Engineer: The target is a DUF1667 domain-containing protein from Eubacteriales.

Target sequence: MIEKEVICVICPSSCHVTVKGDGKTVSEISGYTCKRGKDYAEAEYISPMRTLATTVKAEGYSCPIIAVRSNRPMPKEKIFDAMAEIQKAVATPPFYVGKTVIENILDTGVDIVLSNQ

Starting minibinder: DYIDYYIKLIKKALEKKEGKVDYEFSFVKELDRTDDGTALYLAKVKKDNKEYTAYFSVSNYGIYPFFRTADKKYNFFIPIN

Predicted complex (target, then binder):
Amino acid sequence: MIEKEVICVICPSSCHVTVKGDGKTVSEISGYTCKRGKDYAEAEYISPMRTLATTVKAEGYSCPIIAVRSNRPMPKEKIFDAMAEIQKAVATPPFYVGKTVIENILDTGVDIVLSNQ
Amino acid sequence: DYIDYYIKLIKKALEKKEGKVDYEFSFVKELDRTDDGTALYLAKVKKDNKEYTAYFSVSNYGIYPFFRTADKKYNFFIPIN
Repeated sequence: MIEKEVICVICPSSCHVTVKGDGKTVSEISGYTCKRGKDYAEAEYISPMRTLATTVKAEGYSCPIIAVRSNRPMPKEKIFDAMAEIQKAVATPPFYVGKTVIENILDTGVDIVLSNQ
Repeated sequence: DYIDYYIKLIKKALEKKEGKVDYEFSFVKELDRTDDGTALYLAKVKKDNKEYTAYFSVSNYGIYPFFRTADKKYNFFIPIN
């Protein structure tokens, strides 16, 4: 039995939802106050999504590395491999926030873009 | 909070690699913060009167926090006990 606590961000209550299962499927869930909070916590347990923030090599910049992020959350289990793919890439001019460095990283539908510097 | 804790872990990792040396984080700026609790920082790190540009992340919920110098001499995941 694998148990996780998920803090629901759907409403101001910030419910602490307890989710139990085998790590892929939910068998028990408690501590939610509404269906949206329950569904949120179940989704977080089954397929946690995270926004990646890291650096990439840069050419023609004031520093040989530059900050990047994913343009939206991506599967947590792909983050390590995504960081490795980013280390193979190079950002080039022009440099502006939101410029795509890697499109559709690891077939996630997520792009890696320049972030604030 | 978490910044000072991660800086301590980074220094510990650097000392393990290079032996005891005084590393001073003379400047730290938050560049990015995600909704799910990851933050990326730009830092200036001094050693022996030389200044190095570095990036590090702090993270909740099992993302891989890292420390990386611009000169690429150091690039490692921050060990968390």

Analyst: All structures and binding effects here come from computational prediction, not laboratory measurement.

Engineer: Round 1 is Y55S/R68F. Binder Y55 rests against target T55 and I65, while binder R68 touches I65 and hydrogen-bonds to target T54 and T55. Does this pair strengthen predicted binding?

Analyst: Yes, stronger binding is predicted, making this the template for further mutations. The binder shifts, its S55 hydrogen-bonding to target T55 and its F68 lying against target K57 and I65. A smaller hydroxyl-bearing residue and a nonpolar ring may fit these strands better, though neither mutation is tested alone.

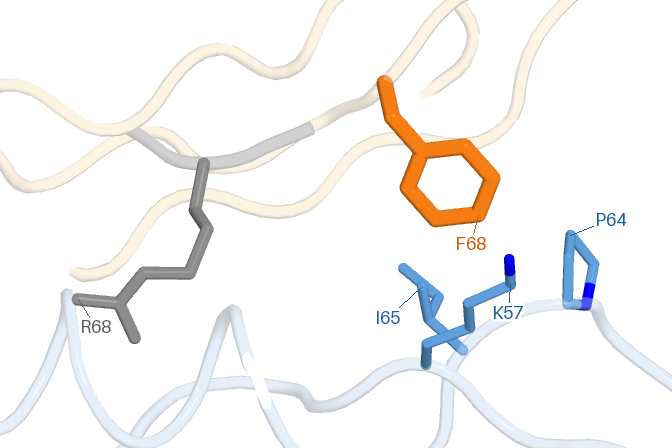
R68F near target K57, P64 and I65, with the superimposed old side chain gray, the new one orange and target residues blue. Here and below, any dashes link polar atoms that lie close in one sampled model; only those that persist from model to model count as bonds in the text.

Engineer: Round 2 is L40F/S57D. Binder L40 contacts target A53, T54, T55 and A67; binder S57 grazes target A53 and M83. Is this a stronger predicted binder than the template?

Analyst: No, far weaker, with no reliable placement. The ring may crowd a snug site, or aspartate may bury an unpaired charge.

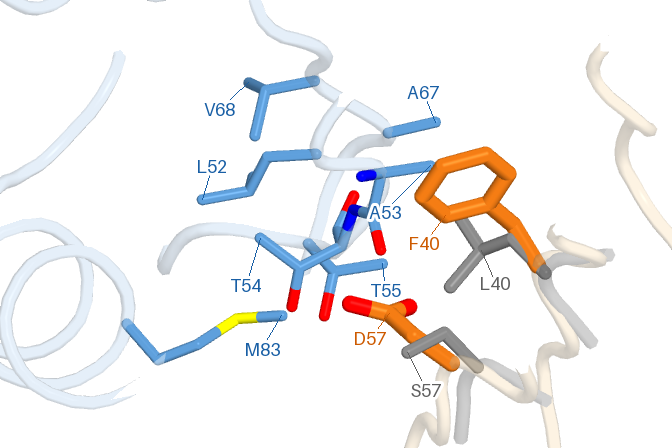
L40F/S57D overlaid near target A53, T54, T55, A67 and M83.

Engineer: Round 3, D32L/L40Y/L42K, changes that leucine again. Binder D32 salt-bridges target R69 and hydrogen-bonds to target S115, and binder L42 touches target I65. Claim: this variant binds better. Agree or disagree?

Analyst: Disagree; it is predicted to bind far worse, and its contacts are uncertain. Losing a salt bridge, enlarging position 40 and putting charge beside isoleucine could each contribute.

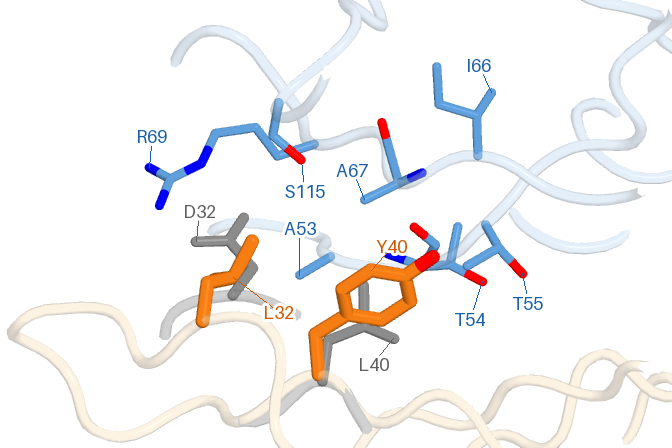
D32L/L40Y overlaid near target A53, A67, R69 and S115.

Engineer: Round 4 is R33W/A54F/Y61D. Binder R33 and A54 skim target R69 and I65 respectively, and the binder's loop residue Y61 leans on target R50 and K76. True or false: this binds less tightly than the template.

Analyst: True, predicted binding is weaker. Binder D61 salt-bridges both target residues, while the new rings remain peripheral. Exposed charge pairs may not repay the lost tyrosine packing, but the cause isn't isolated.

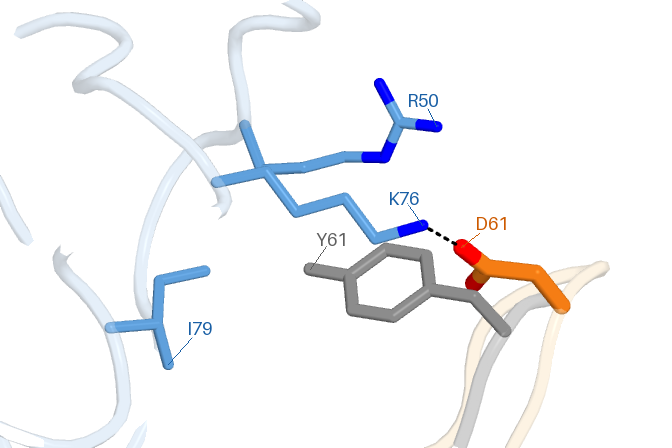
Y61D with target R50, K76 and I79.

Engineer: Round 5 is T53P/N60D/N75L. Binder T53 touches target C63, P64 and I65, and binder N60 has no steady partner. Binder N75 meets target M83 and hydrogen-bonds to target Q87. Better binder, worse or equivalent?

Analyst: A better predicted binder, and the new template. Binder P53 keeps target P64 and I65, binder D60 salt-bridges target R50, and binder L75 nestles against target F80, M83 and A84. Covering that hydrophobic helix face and pairing charges both plausibly help.

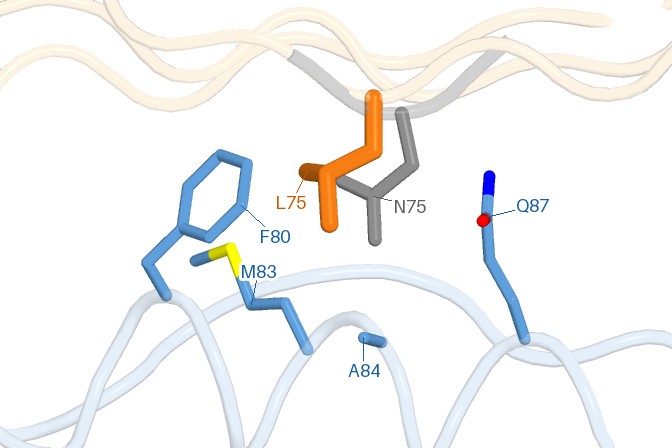
N75L with target F80, M83, A84 and Q87.

Engineer: Round 6 is F66N/F67M, in the binder's fourth strand. F66 contacts target T55, I86 and Q87, while F67 only brushes Q87. Does this bring stronger binding?

Analyst: No; predicted binding matches the template, which stays. Binder N66 hydrogen-bonds to target T54, T55 and Q87, perhaps offsetting the lost ring.

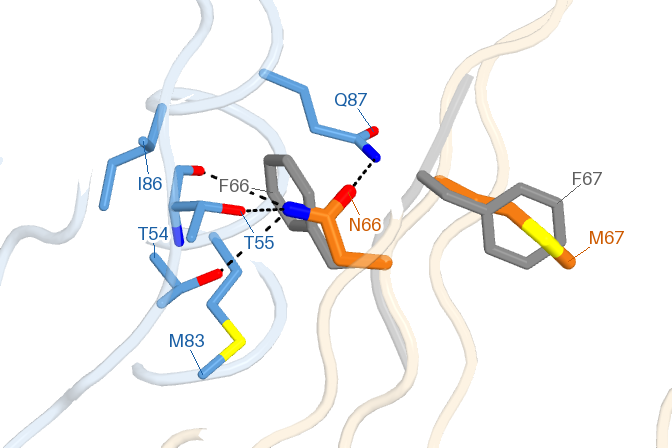
F66N/F67M with target T54, T55, I86 and Q87.

Engineer: Round 7 is D36G/L40M/L75K. Binder D36 hydrogen-bonds to target T51, binder L40 sits against target A53, T54 and A67, and binder L75 covers the helix patch. Is this variant stronger?

Analyst: No, it is predicted to be far weaker, without a dependable binding arrangement. Glycine removes a hydrogen-bonding side chain, methionine may fit poorly, and lysine probably suits the hydrophobic patch badly.

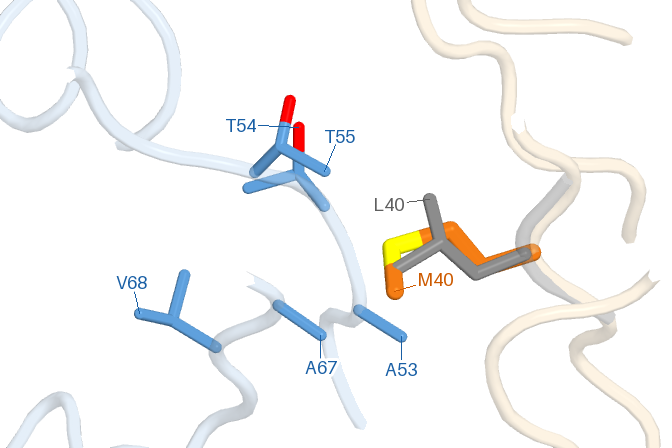
L40M with target A53, T54 and A67.

Engineer: Round 8 is T34L/F66T. Binder T34 touches target T51, and binder F66 spans target T55, I86 and Q87. Claim: this binds better. Agree or disagree?

Analyst: Disagree; the prediction is about equal. Binder L34 also reaches target R69, and binder T66 hydrogen-bonds to target Q87. Binder D32 loses its salt bridge, so gains and losses may cancel.

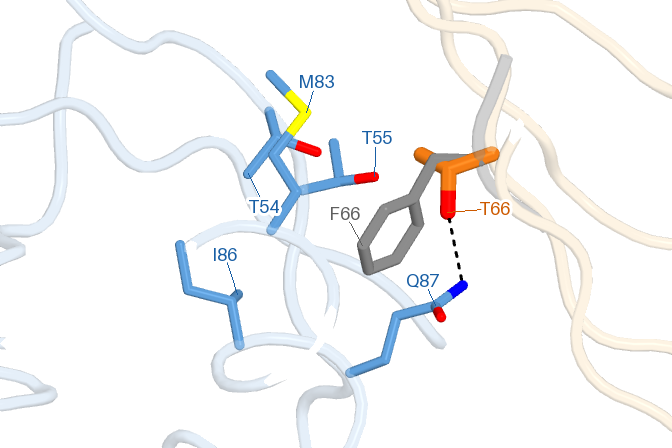
F66T with target T55, I86 and Q87.

Engineer: Round 9, N49G/S59D/F66N, replaces the same ring and two binder residues lacking steady target contacts. True or false: it binds less tightly.

Analyst: False; modelled binding is roughly equal. Binder N66 again bonds to target T54, T55 and Q87, apparently compensating, while binder G49 and D59 find no lasting partners.

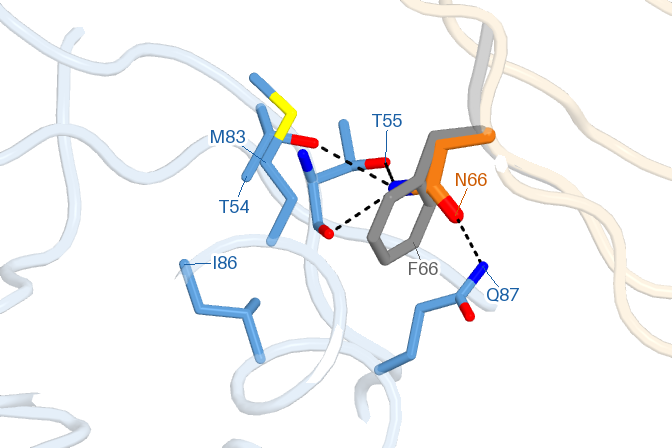
F66N with target T54, T55 and Q87.

Engineer: Round 10 is I10V/F66N/Y74I. Besides that ring, it changes binder I10, a helix residue without steady target contact, and binder Y74, whose backbone hydrogen-bonds to target Q87. Better, worse or equivalent?

Analyst: Equivalent, as computed. Binder N66 bonds to target T54, Q87 and the T55 backbone. Binder I74 keeps its backbone bond, which presumably doesn't require tyrosine.

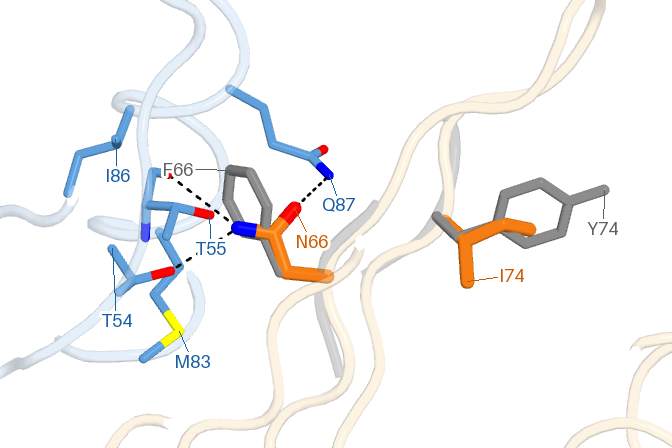
F66N/Y74I with target T54, T55 and Q87.

Engineer: Round 11 is S55D/F66L. Both binder residues touch target T55, the serine with a hydrogen bond. Does stronger binding result?

Analyst: No; expected binding matches the template. Binder D55 preserves that bond, while binder L66 retains only target Q87. The ring's wider reach seems dispensable.

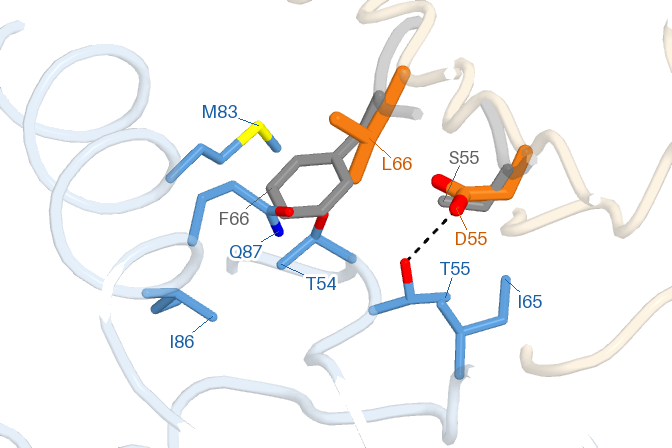
S55D/F66L with target T55, I65 and Q87.

Engineer: Round 12 is T38V/N49G/F67M. Binder T38 grazes target T51 and A53, binder F67 skims target Q87, and binder N49 lacks a partner. Is this a stronger binder?

Analyst: No, equivalent in the prediction. Binder V38 remains marginal, and G49 and M67 make no steady target contact, so these side chains probably contribute little.

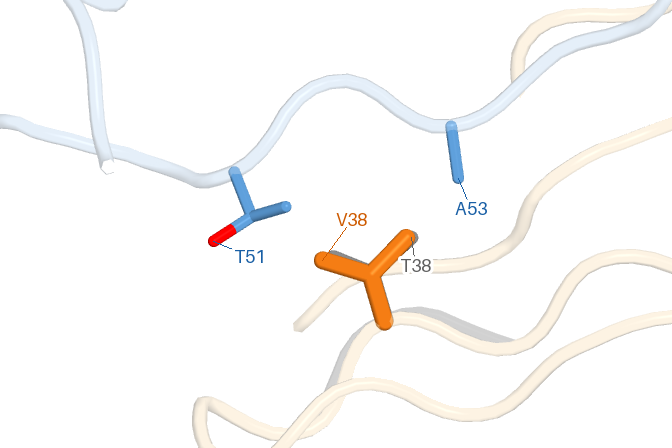
T38V with target T51 and A53.

Engineer: Round 13 is A43L/F66N. Binder A43 has no regular target contact, and binder F66 still meets target T55, I86 and Q87. Claim: this binds better. Agree or disagree?

Analyst: Disagree; it's predicted to be about equal. Binder L43 gains no partner, and N66 bonds to target T54, T55 and Q87, again suggesting an even trade of packing for hydrogen bonds.

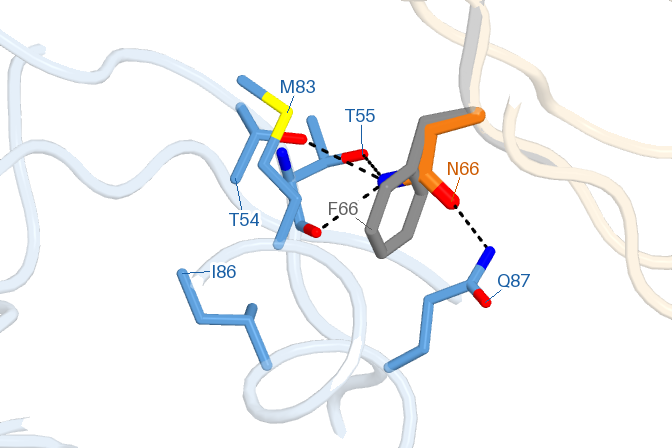
F66N beside target T54, T55, I86 and Q87.

Engineer: Round 14 is T34K/L42R/F66N. Alongside the ring swap, it alters binder T34 and L42, which touch target T51 and I65 respectively. True or false: binding weakens.

Analyst: False; computed binding is roughly equal. Binder N66 forms its usual bonds, but R42 only skims target C63 and I65. Binder K34 approaches the like-charged target R69, which loses its salt bridge. The contacts don't explain why this is tolerated.

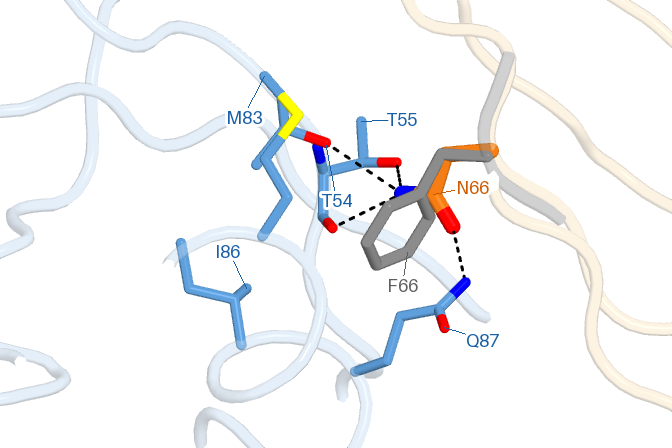
F66N near target T54, T55, M83 and Q87.

Engineer: Round 15 is T34Q/D36H/F77L. Binder T34 touches target T51, binder D36 hydrogen-bonds to it, and binder F77 rests on target F80. Better, worse or equivalent?

Analyst: A worse predicted binder. Binder Q34 bonds to target T51 and touches target R69, but binder H36 disengages and L77 scarcely reaches target F80. Losing the loop's hydrogen bonds, the aromatic pairing or both probably accounts for it.

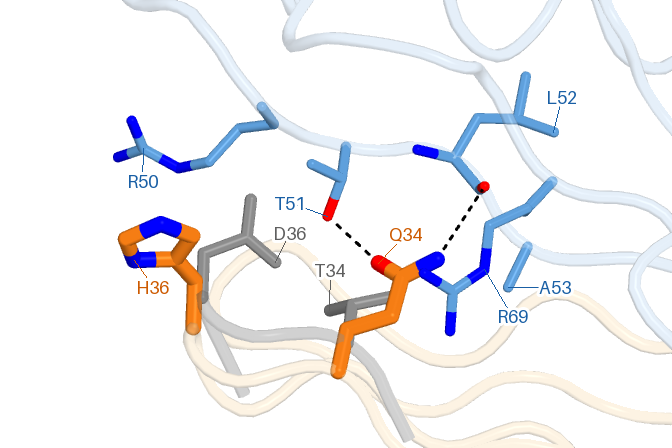
T34Q/D36H with target R50, T51 and R69.

Engineer: Round 16 is L31P/L75R. Binder L31 contacts target A67, and binder L75 covers target F80, M83 and A84. Does this strengthen binding?

Analyst: No, predicted binding weakens greatly. Binder R75 still covers the patch and bonds to the target F80 backbone. However, binder P31 loses contact, D32 releases target R69 and S115, and binder L42 leaves target I65. Proline may distort the first strand, and charge on the hydrophobic patch may add a penalty.

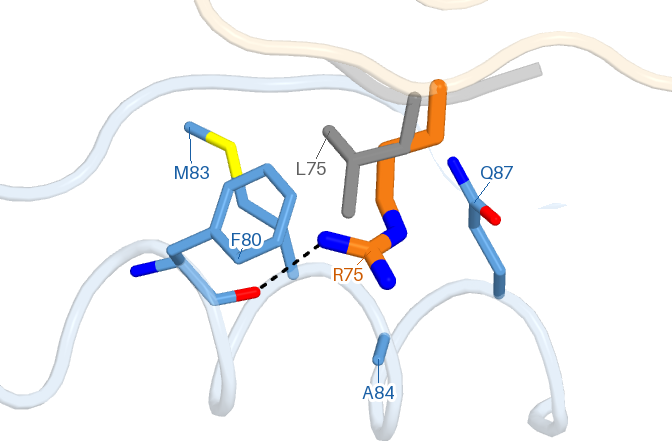
L75R with target F80, M83, A84 and Q87.

Engineer: Which design comes out best?

Analyst: The round 5 template, carrying T53P/Y55S/N60D/R68F/N75L. It is predicted to bind better than the start, with a confidently modelled interface.

Final sequence: DYIDYYIKLIKKALEKKEGKVDYEFSFVKELDRTDDGTALYLAKVKKDNKEYPASFSVSDYGIYPFFFTADKKYLFFIPIN

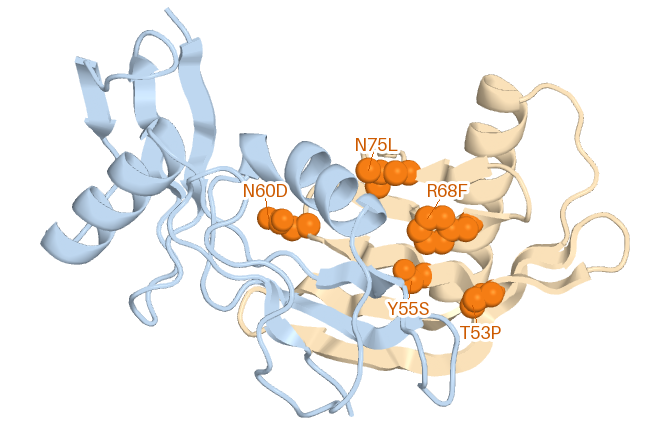
The final complex, with the target pale blue, the binder pale orange and mutated side chains as orange spheres.

Engineer: What does this target want from a binder?

Analyst: The predictions favor nonpolar cover for two target surfaces. Binder L31, L40, L42 and P53 cover the strands around target A53, I65 and A67, with binder F68 against target K57. Binder Y64, L75 and F77 cover the helix around target F80 and M83.

They also favor acidic binder residues D32, D36 and D60 facing target R69, T51 and R50 respectively, tyrosine at binder position 61, and a small hydrogen-bonding residue at 55. Binder position 66 accepts polar or nonpolar side chains without a clear gain.

Variants with bulkier or longer residues at binder position 40, positive charge at 75, proline at 31 or no aspartate at 36 all lose predicted binding. Those mutations always come with others, so each is a risk to avoid rather than a proven cause.